Side-chain swaps in an antibody Fv against a metallophosphoesterase family protein

The target is a metallophosphoesterase family protein from Vulcanisaeta, possibly one domain of it.

Target sequence: MVARILATADIHSPKYFPRFREAVKGLGRFDAIFIAGDLMKEGKIEGLKILINELKKLSDTIIAVPGNEEYDEVMPRARELDVIKWLDDDVIKLTINDVTLRIIGSKGSLERPTTWQLKHIPHITDTYRRRVEWLKKTINSSRELTILLMHYTPTFKTLQGEDQGFGRVLGGLGI

Starting antibody, the first template, with residues numbered sequentially along each chain: VH: QVQLKESGPGLVAPSQSLSITCTVSGFSLTDYDVHWVRQPPGKGLEWLGVIYYNGDKDYNSALMSRLSINRDNSKSQVFLKLNSLQTDDTAIYYCARVEKGTPGAFAYWGQGTLVTVSA VL: DIQMTQSPASLSASVGETVTITCRASENVNNKLAWYQHKQGKSPQLLVYNKLYRLEGVPSRFSGSGSGTQFSLKINSLQPEDFGSYYCQHYYKYPLTFGGGTKLEIK

Every structure and every effect on binding described here is computed: a structure prediction model's reasonable guess, not a laboratory measurement.

What happens when two light-chain tyrosines change together, Tyr53Leu in CDR-L2 and Tyr92Glu in CDR-L3?

Prediction: predicted affinity is far lower, and the template stays. In the template, light-chain Tyr53 lies against target His123 and hydrogen-bonds to Thr127, while light-chain Tyr92 lies against target Arg79 and gives it a backbone hydrogen bond. The variant has no reliable docked arrangement, so its new contacts can't be read. Losing two aromatic rings probably hurts, but the pair can't be separated.

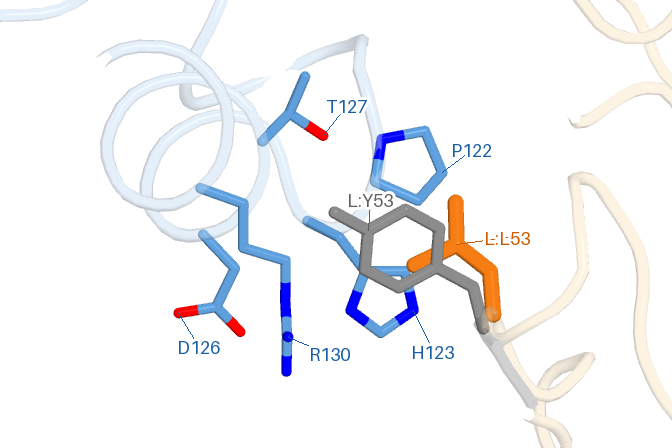
Light-chain Tyr53Leu near target His123 and Thr127, with the old side chain gray, the new one orange and target residues blue; the variant is laid onto the earlier design's pose. Each close-up shows one of several predicted models, with close polar atoms joined by dashes; the text goes by what most predictions agree on, which may be fewer bonds.

How does the template take three swaps at once: heavy-chain Gly101Ser/Pro103Lys in CDR-H3 and light-chain Tyr49Gly in the framework?

Prediction: far lower predicted affinity, so nothing is carried forward. Heavy-chain Pro103 rests on target Asp72 and Glu73, which heavy-chain Gly101 only grazes. Light-chain Tyr49 skims target Pro122 and His123. No dependable pose remains to show what replaces these contacts. Lysine's charge could in principle suit the acidic pair, so the contacts alone don't explain the loss, and no single swap can be blamed.

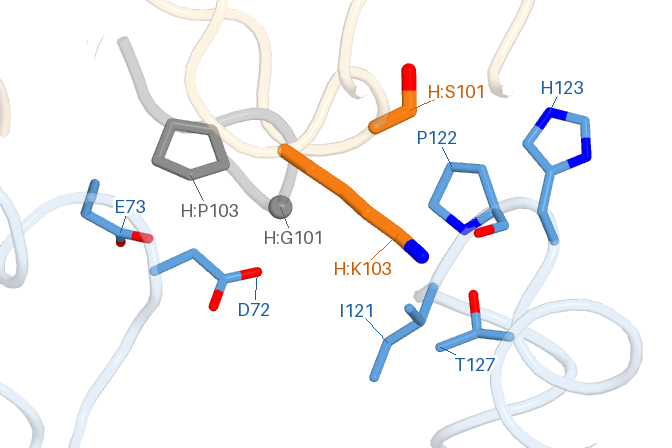
Heavy-chain Gly101Ser/Pro103Lys near target Asp72 and Glu73, with the variant laid onto the earlier design's pose.

What does light-chain Tyr92Thr in CDR-L3 do on its own?

Prediction: this single swap leaves predicted affinity far lower, and the template stands. Light-chain Tyr92 covers target Arg79 with its side chain and also gives it a backbone hydrogen bond. Threonine still has a backbone but no ring, and the model finds no trustworthy pose for it. The likely reason is the lost aromatic surface beside the arginine.

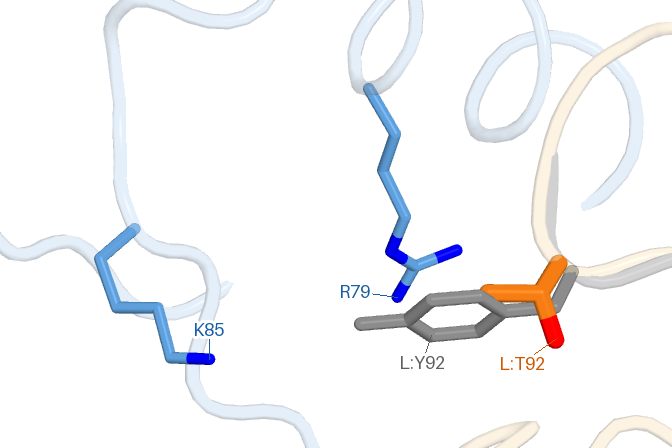
Light-chain Tyr92Thr, with target Arg79 and Lys85 drawn.

Can heavy-chain Tyr53 in CDR-H2 do without its hydroxyl, as in Tyr53Phe?

Prediction: predicted affinity is lower, though not drastically, and the tyrosine is kept. It lies against target Lys44 and hydrogen-bonds to Glu46 and to the backbone of Ile45; phenylalanine holds no lasting contact. Hydrogen bonds from heavy-chain Asn54 to target Glu46 and from light-chain Tyr53 to target Thr127 also go. In exchange, heavy-chain Asp58 forms a salt bridge with target Arg77, and light-chain Lys93 one with Asp82. The missing hydroxyl may contribute, since phenylalanine can't replace its polar contacts.

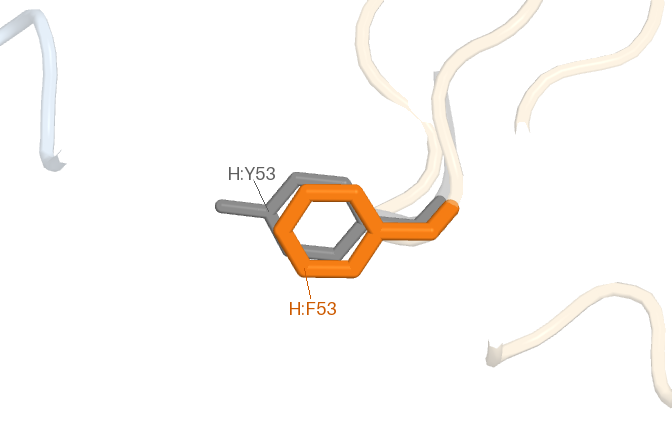
Heavy-chain Tyr53Phe, with the old binder laid onto the new pose and no target residue close enough to draw.

What if polar and charged positions change in both chains: heavy-chain Asp33Gln in CDR-H1 with light-chain Asn30Val/Lys32Ile in CDR-L1?

Prediction: far lower predicted affinity; the template is unchanged. Light-chain Asn30 hydrogen-bonds to the backbone of target Asp88, and light-chain Lys32 forms a salt bridge with the same residue, despite sitting near the like-charged Arg79. Heavy-chain Asp33 just brushes target Glu73. The variant's pose is too uncertain to interpret. Valine and isoleucine can't supply the lost polar and charged side-chain contacts, a plausible reason, though the three swaps are not tested apart.

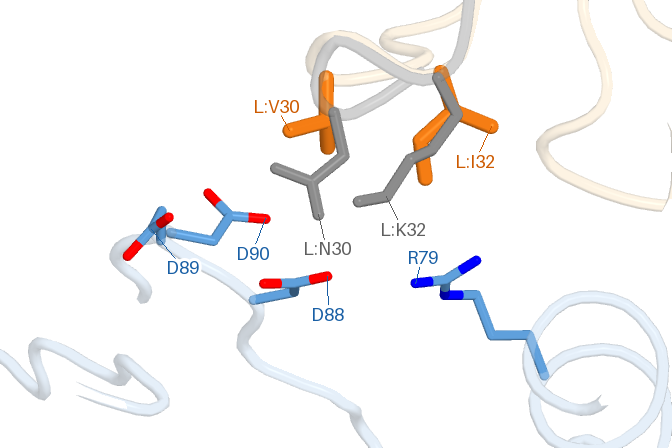
Light-chain Asn30Val/Lys32Ile near target Asp88 and Arg79, with the variant laid onto the earlier design's pose.

Would three light-chain swaps, Tyr53Trp in CDR-L2 and Tyr92Ser/Tyr94Ile in CDR-L3, be tolerated?

Prediction: they leave predicted affinity far lower, and all three tyrosines stay. Besides the contacts of light-chain Tyr53 and Tyr92 already described, light-chain Tyr94 lies across target Pro76, Arg77 and Glu80. The model can't place the variant with any certainty. Two aromatic rings disappear and a third grows bulkier, which probably disturbs this surface, but the shares are unknown.

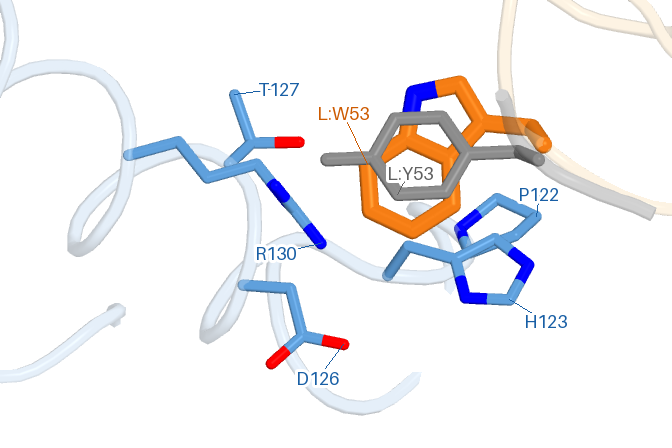
Light-chain Tyr53Trp near target His123 and Thr127, with the variant laid onto the earlier design's pose.

What follows from heavy-chain Tyr53Lys in CDR-H2 and Pro103His in CDR-H3, joined by light-chain Tyr92Glu in CDR-L3?

Prediction: predicted affinity drops far below the template's, which is retained. The swaps touch three contact areas: heavy-chain Tyr53 at target Lys44, Ile45 and Glu46, heavy-chain Pro103 at Asp72 and Glu73, and light-chain Tyr92 at Arg79. With no credible pose, the replacements can't be followed. One possible problem is the new heavy-chain lysine facing target Lys44, like charge to like, but the combination hides each swap's part.

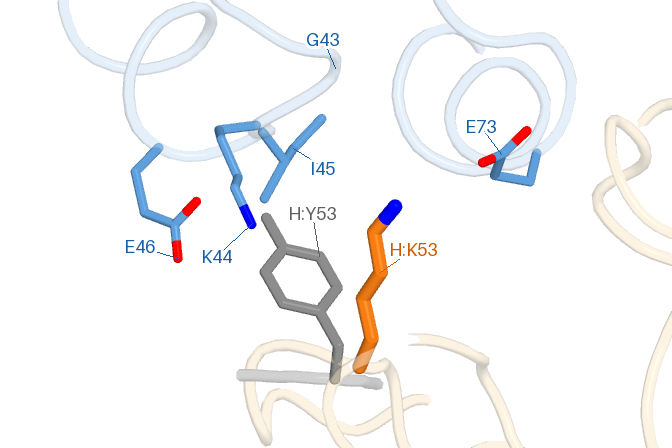
Heavy-chain Tyr53Lys near target Lys44, Ile45 and Glu46, with the variant laid onto the earlier design's pose.

Do two modest swaps, heavy-chain Asp33Asn in CDR-H1 and light-chain Tyr91Phe in CDR-L3, change anything?

Prediction: predicted affinity is essentially unchanged, so the template stays as it is. Heavy-chain Asn33 now rests on target Glu73, which Asp33 only grazed, perhaps because a negative charge is gone. Light-chain residue 91 skims target Pro76 and Arg79 either way. Elsewhere, heavy-chain Tyr52 leaves target Arg77 and heavy-chain Tyr53 loses Lys44 and Glu46, while heavy-chain Asp58 pairs with Arg77 and light-chain Lys93 reaches Glu80. These gains and losses may offset each other.

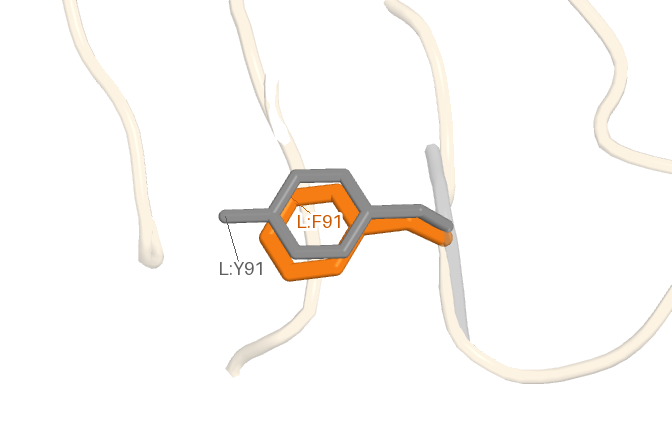
Light-chain Tyr91Phe, with no target residue close enough to draw.

Is the charge on heavy-chain Asp56 in CDR-H2 needed, or will Asp56Asn serve?

Prediction: no clear difference in predicted affinity, and the aspartate remains. It forms salt bridges with target Lys49 and Arg77; asparagine, without the charge, has no lasting contact. Heavy-chain Tyr52 and Tyr53 also lose their contacts with target Arg77, Lys44 and Glu46. However, heavy-chain Asp58 takes up a salt bridge with Arg77 and light-chain Lys93 one with Asp82, which may compensate.

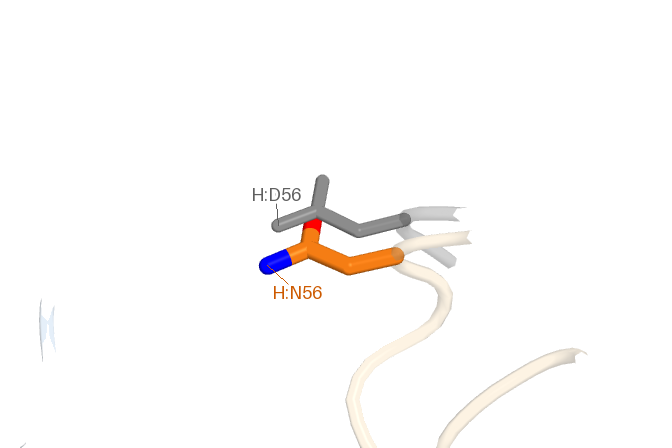
Heavy-chain Asp56Asn, with the old binder laid onto the new pose and no target residue close enough to draw.

And the neighboring acid, through heavy-chain Asp58His in CDR-H2?

Prediction: predicted affinity is higher, and this variant becomes the new template. Asp58 sits near target Glu80, negative beside negative; His58 hydrogen-bonds to that glutamate instead. Relief of the charge clash is the likely reason. The gain comes even though heavy-chain Tyr53 and Asn54 lose their contacts with target Lys44 and Glu46. Light-chain Lys93 gains a salt bridge with target Asp82.

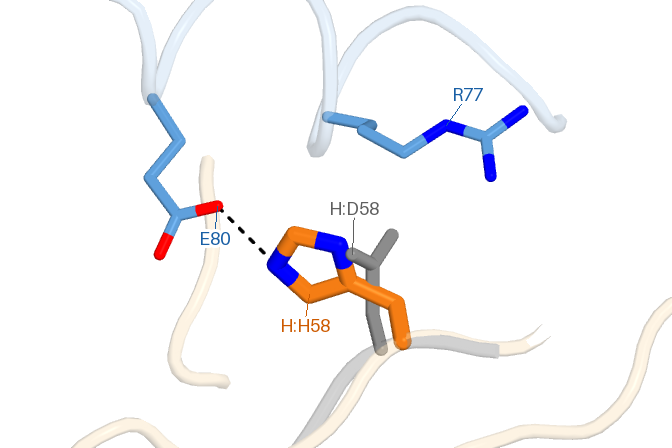
Heavy-chain Asp58His with target Arg77 and Glu80, the old binder laid onto the new pose.

With His58 in place, how does the template handle heavy-chain Tyr52Phe in CDR-H2 plus light-chain Tyr53Trp in CDR-L2 and Tyr94Ala in CDR-L3?

Prediction: far lower predicted affinity, and none of the three is kept. Heavy-chain Tyr52 lies on target Arg77. Light-chain Tyr53 touches target His123 and now hydrogen-bonds to Asp126. Light-chain Tyr94 covers target Pro76, Arg77 and Glu80, with a backbone-to-backbone hydrogen bond to Pro76. The variant's placement can't be trusted. Alanine leaves little side chain to cover that patch, a probable but unisolated cause.

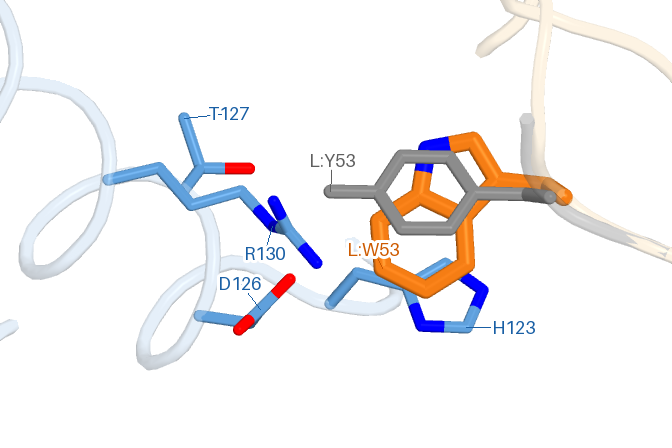
Light-chain Tyr53Trp near target His123 and Asp126, with the variant laid onto the earlier design's pose.

Can more greasy surface help, using heavy-chain Asp33Leu in CDR-H1 and Glu99Ile in CDR-H3 with light-chain Tyr53Phe in CDR-L2?

Prediction: the trio gives higher predicted affinity, and all three swaps join His58 in the new template. Heavy-chain Leu33 rests on target Glu73, and heavy-chain Ile99, where the glutamate had no lasting contact, grazes Pro122. Light-chain Phe53 keeps His123 but gives up the hydrogen bond to Asp126. Heavy-chain Tyr52 and Tyr53 now both lie against Glu73, with Tyr52 also reaching Val74, while light-chain Tyr94 leaves Glu80. Removing two heavy-chain acids near an acidic surface may help, but the credit is shared.

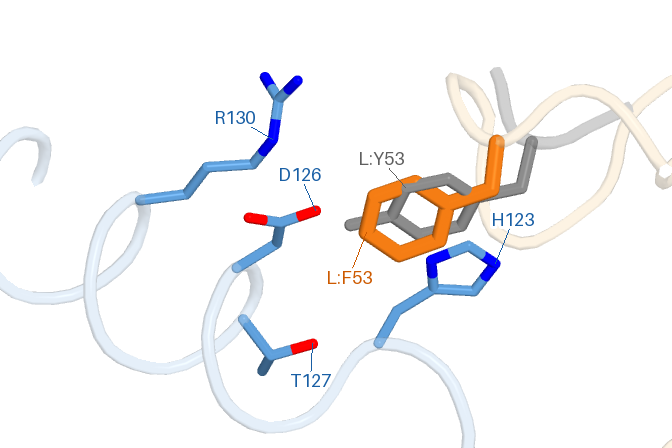
Light-chain Tyr53Phe with target His123, Asp126, Thr127 and Arg130.

What do heavy-chain Tyr52Asp and Tyr53Phe do together in CDR-H2?

Prediction: predicted affinity is far lower, leaving the template in place. Heavy-chain Tyr52 now hydrogen-bonds to the backbone of target Glu73 and lies against Glu73, Val74 and Arg77; heavy-chain Tyr53 also rests on Glu73. The model offers no firm pose for the variant. An aspartate beside Glu73 would lose the ring and add like charge, a reasonable suspect, though Tyr53Phe may contribute.

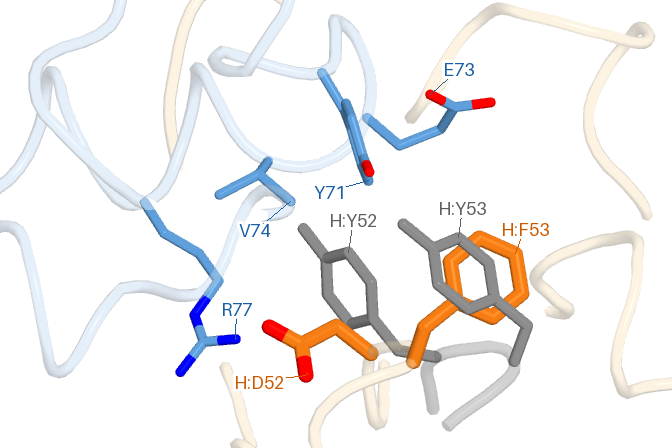
Heavy-chain Tyr52Asp/Tyr53Phe near target Glu73, Val74 and Arg77, with the variant laid onto the earlier design's pose.

Does recharging CDR-L2 with light-chain Lys51Arg/Leu52Glu matter?

Prediction: predicted affinity is higher again, and both swaps enter the template. Light-chain Leu52 only skims target Arg130, whereas Glu52 forms a salt bridge with it. Light-chain residue 51 has no settled contact as lysine or as arginine. The new pairing of opposite charges is the likely source of the gain, although Lys51Arg is not tested alone.

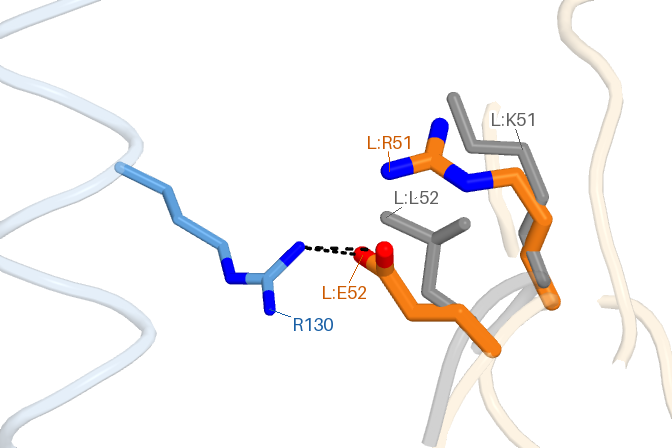
Light-chain Lys51Arg/Leu52Glu with target Arg130.

Is there anything to gain from a smaller polar residue at heavy-chain Asn54Ser in CDR-H2?

Prediction: predicted affinity stays about level, so asparagine is retained. In the current template neither residue keeps a contact with the target, which fits the absence of a clear effect.

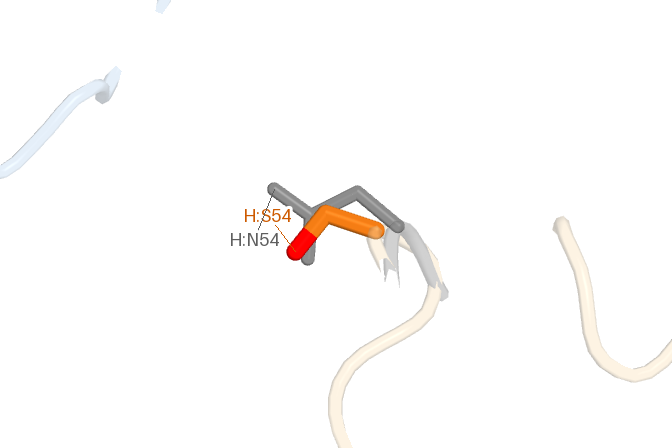
Heavy-chain Asn54Ser, with no target residue close enough to draw.

What if heavy-chain Leu33Pro in CDR-H1 is combined with light-chain Phe53Tyr in CDR-L2 and Tyr92His in CDR-L3?

Prediction: predicted affinity is lower, and the template keeps its leucine, phenylalanine and tyrosine. Heavy-chain Pro33 loses the contact with target Glu73. Light-chain Tyr53 gains hydrogen bonds to Asp126 and Arg130 but no longer rests on His123. Light-chain His92, still aromatic, preserves both contacts with Arg79. Heavy-chain Tyr52 leaves Val74, and heavy-chain Gly101 loses its backbone hydrogen bond to Glu73. The weakened heavy-chain contacts may outweigh the new polar ones, but the swaps can't be ranked.

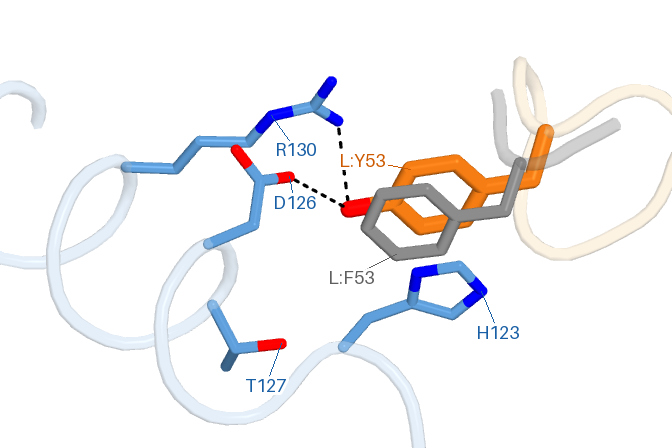
Light-chain Phe53Tyr with target His123, Asp126, Thr127 and Arg130.

Will larger side chains fit in CDR-H3 and CDR-L3, as heavy-chain Pro103Arg and light-chain Tyr91Trp?

Prediction: far lower predicted affinity, and the template holds. Heavy-chain Pro103 lies against target Asp72, Glu73 and Pro76, while light-chain Tyr91 merely grazes Pro76 and Arg79. No clear pose survives. Arginine's charge should suit the two acids, so charge doesn't explain the result; added bulk might, at either position.

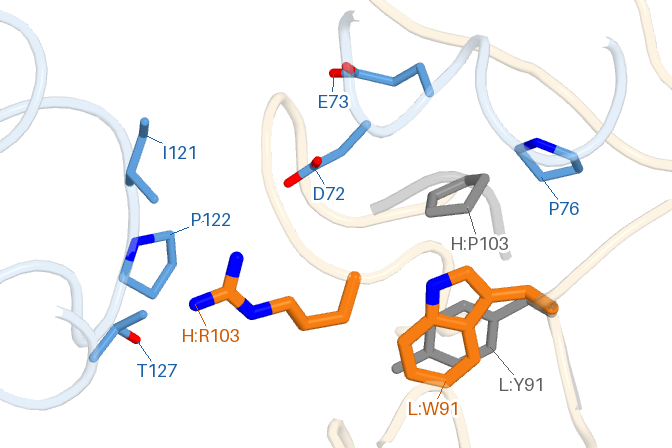
Heavy-chain Pro103Arg and light-chain Tyr91Trp near target Asp72, Glu73 and Pro76, with the variant laid onto the earlier design's pose.

The overall best is therefore the template carrying heavy-chain Asp33Leu/Asp58His/Glu99Ile and light-chain Lys51Arg/Leu52Glu/Tyr53Phe. Its predicted affinity is far higher than the starting antibody's, and its predicted interface is confident.

Final sequence: VH: QVQLKESGPGLVAPSQSLSITCTVSGFSLTDYLVHWVRQPPGKGLEWLGVIYYNGDKHYNSALMSRLSINRDNSKSQVFLKLNSLQTDDTAIYYCARVIKGTPGAFAYWGQGTLVTVSA VL: DIQMTQSPASLSASVGETVTITCRASENVNNKLAWYQHKQGKSPQLLVYNREFRLEGVPSRFSGSGSGTQFSLKINSLQPEDFGSYYCQHYYKYPLTFGGGTKLEIK

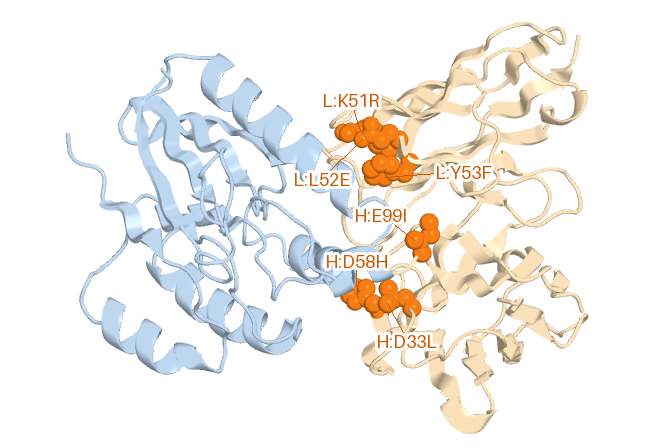
The whole final complex, with the target pale blue, the binder pale orange and the side chains that differ from the start shown as orange spheres.

For this target, the predictions favor aromatic side chains at several positions. Light-chain residue 92 has the clearest case: threonine alone is very costly there, while histidine keeps the contacts with target Arg79, though only within a weaker trio. Heavy-chain Tyr52 and light-chain Tyr94 also look worth keeping, but their replacements are tested only in combinations. At light-chain 53, phenylalanine appears in a successful trio, while leucine and tryptophan appear only in failures.

Charge should be matched locally. Histidine at heavy-chain 58 suits target Glu80 better than aspartate does, the firmest gain because it is tested alone. Glutamate at light-chain 52 probably suits Arg130, and light-chain Lys32 is best left to pair with Asp88. At heavy-chain 33, leucine beside Glu73 looks favorable, asparagine neutral, and proline or glutamine doubtful.

Heavy-chain Pro103 is best left alone: lysine, histidine and arginine all appear in failed combinations, even though two of them carry a charge that should suit the nearby acids. Heavy-chain Tyr53 is also better kept, since phenylalanine alone lowers predicted affinity, although its early contacts with Lys44 and Glu46 later vanish without harm. Heavy-chain 54 and 56 tolerate the mild swaps tried. Above all, the predictions advise against stripping several aromatic contacts at once.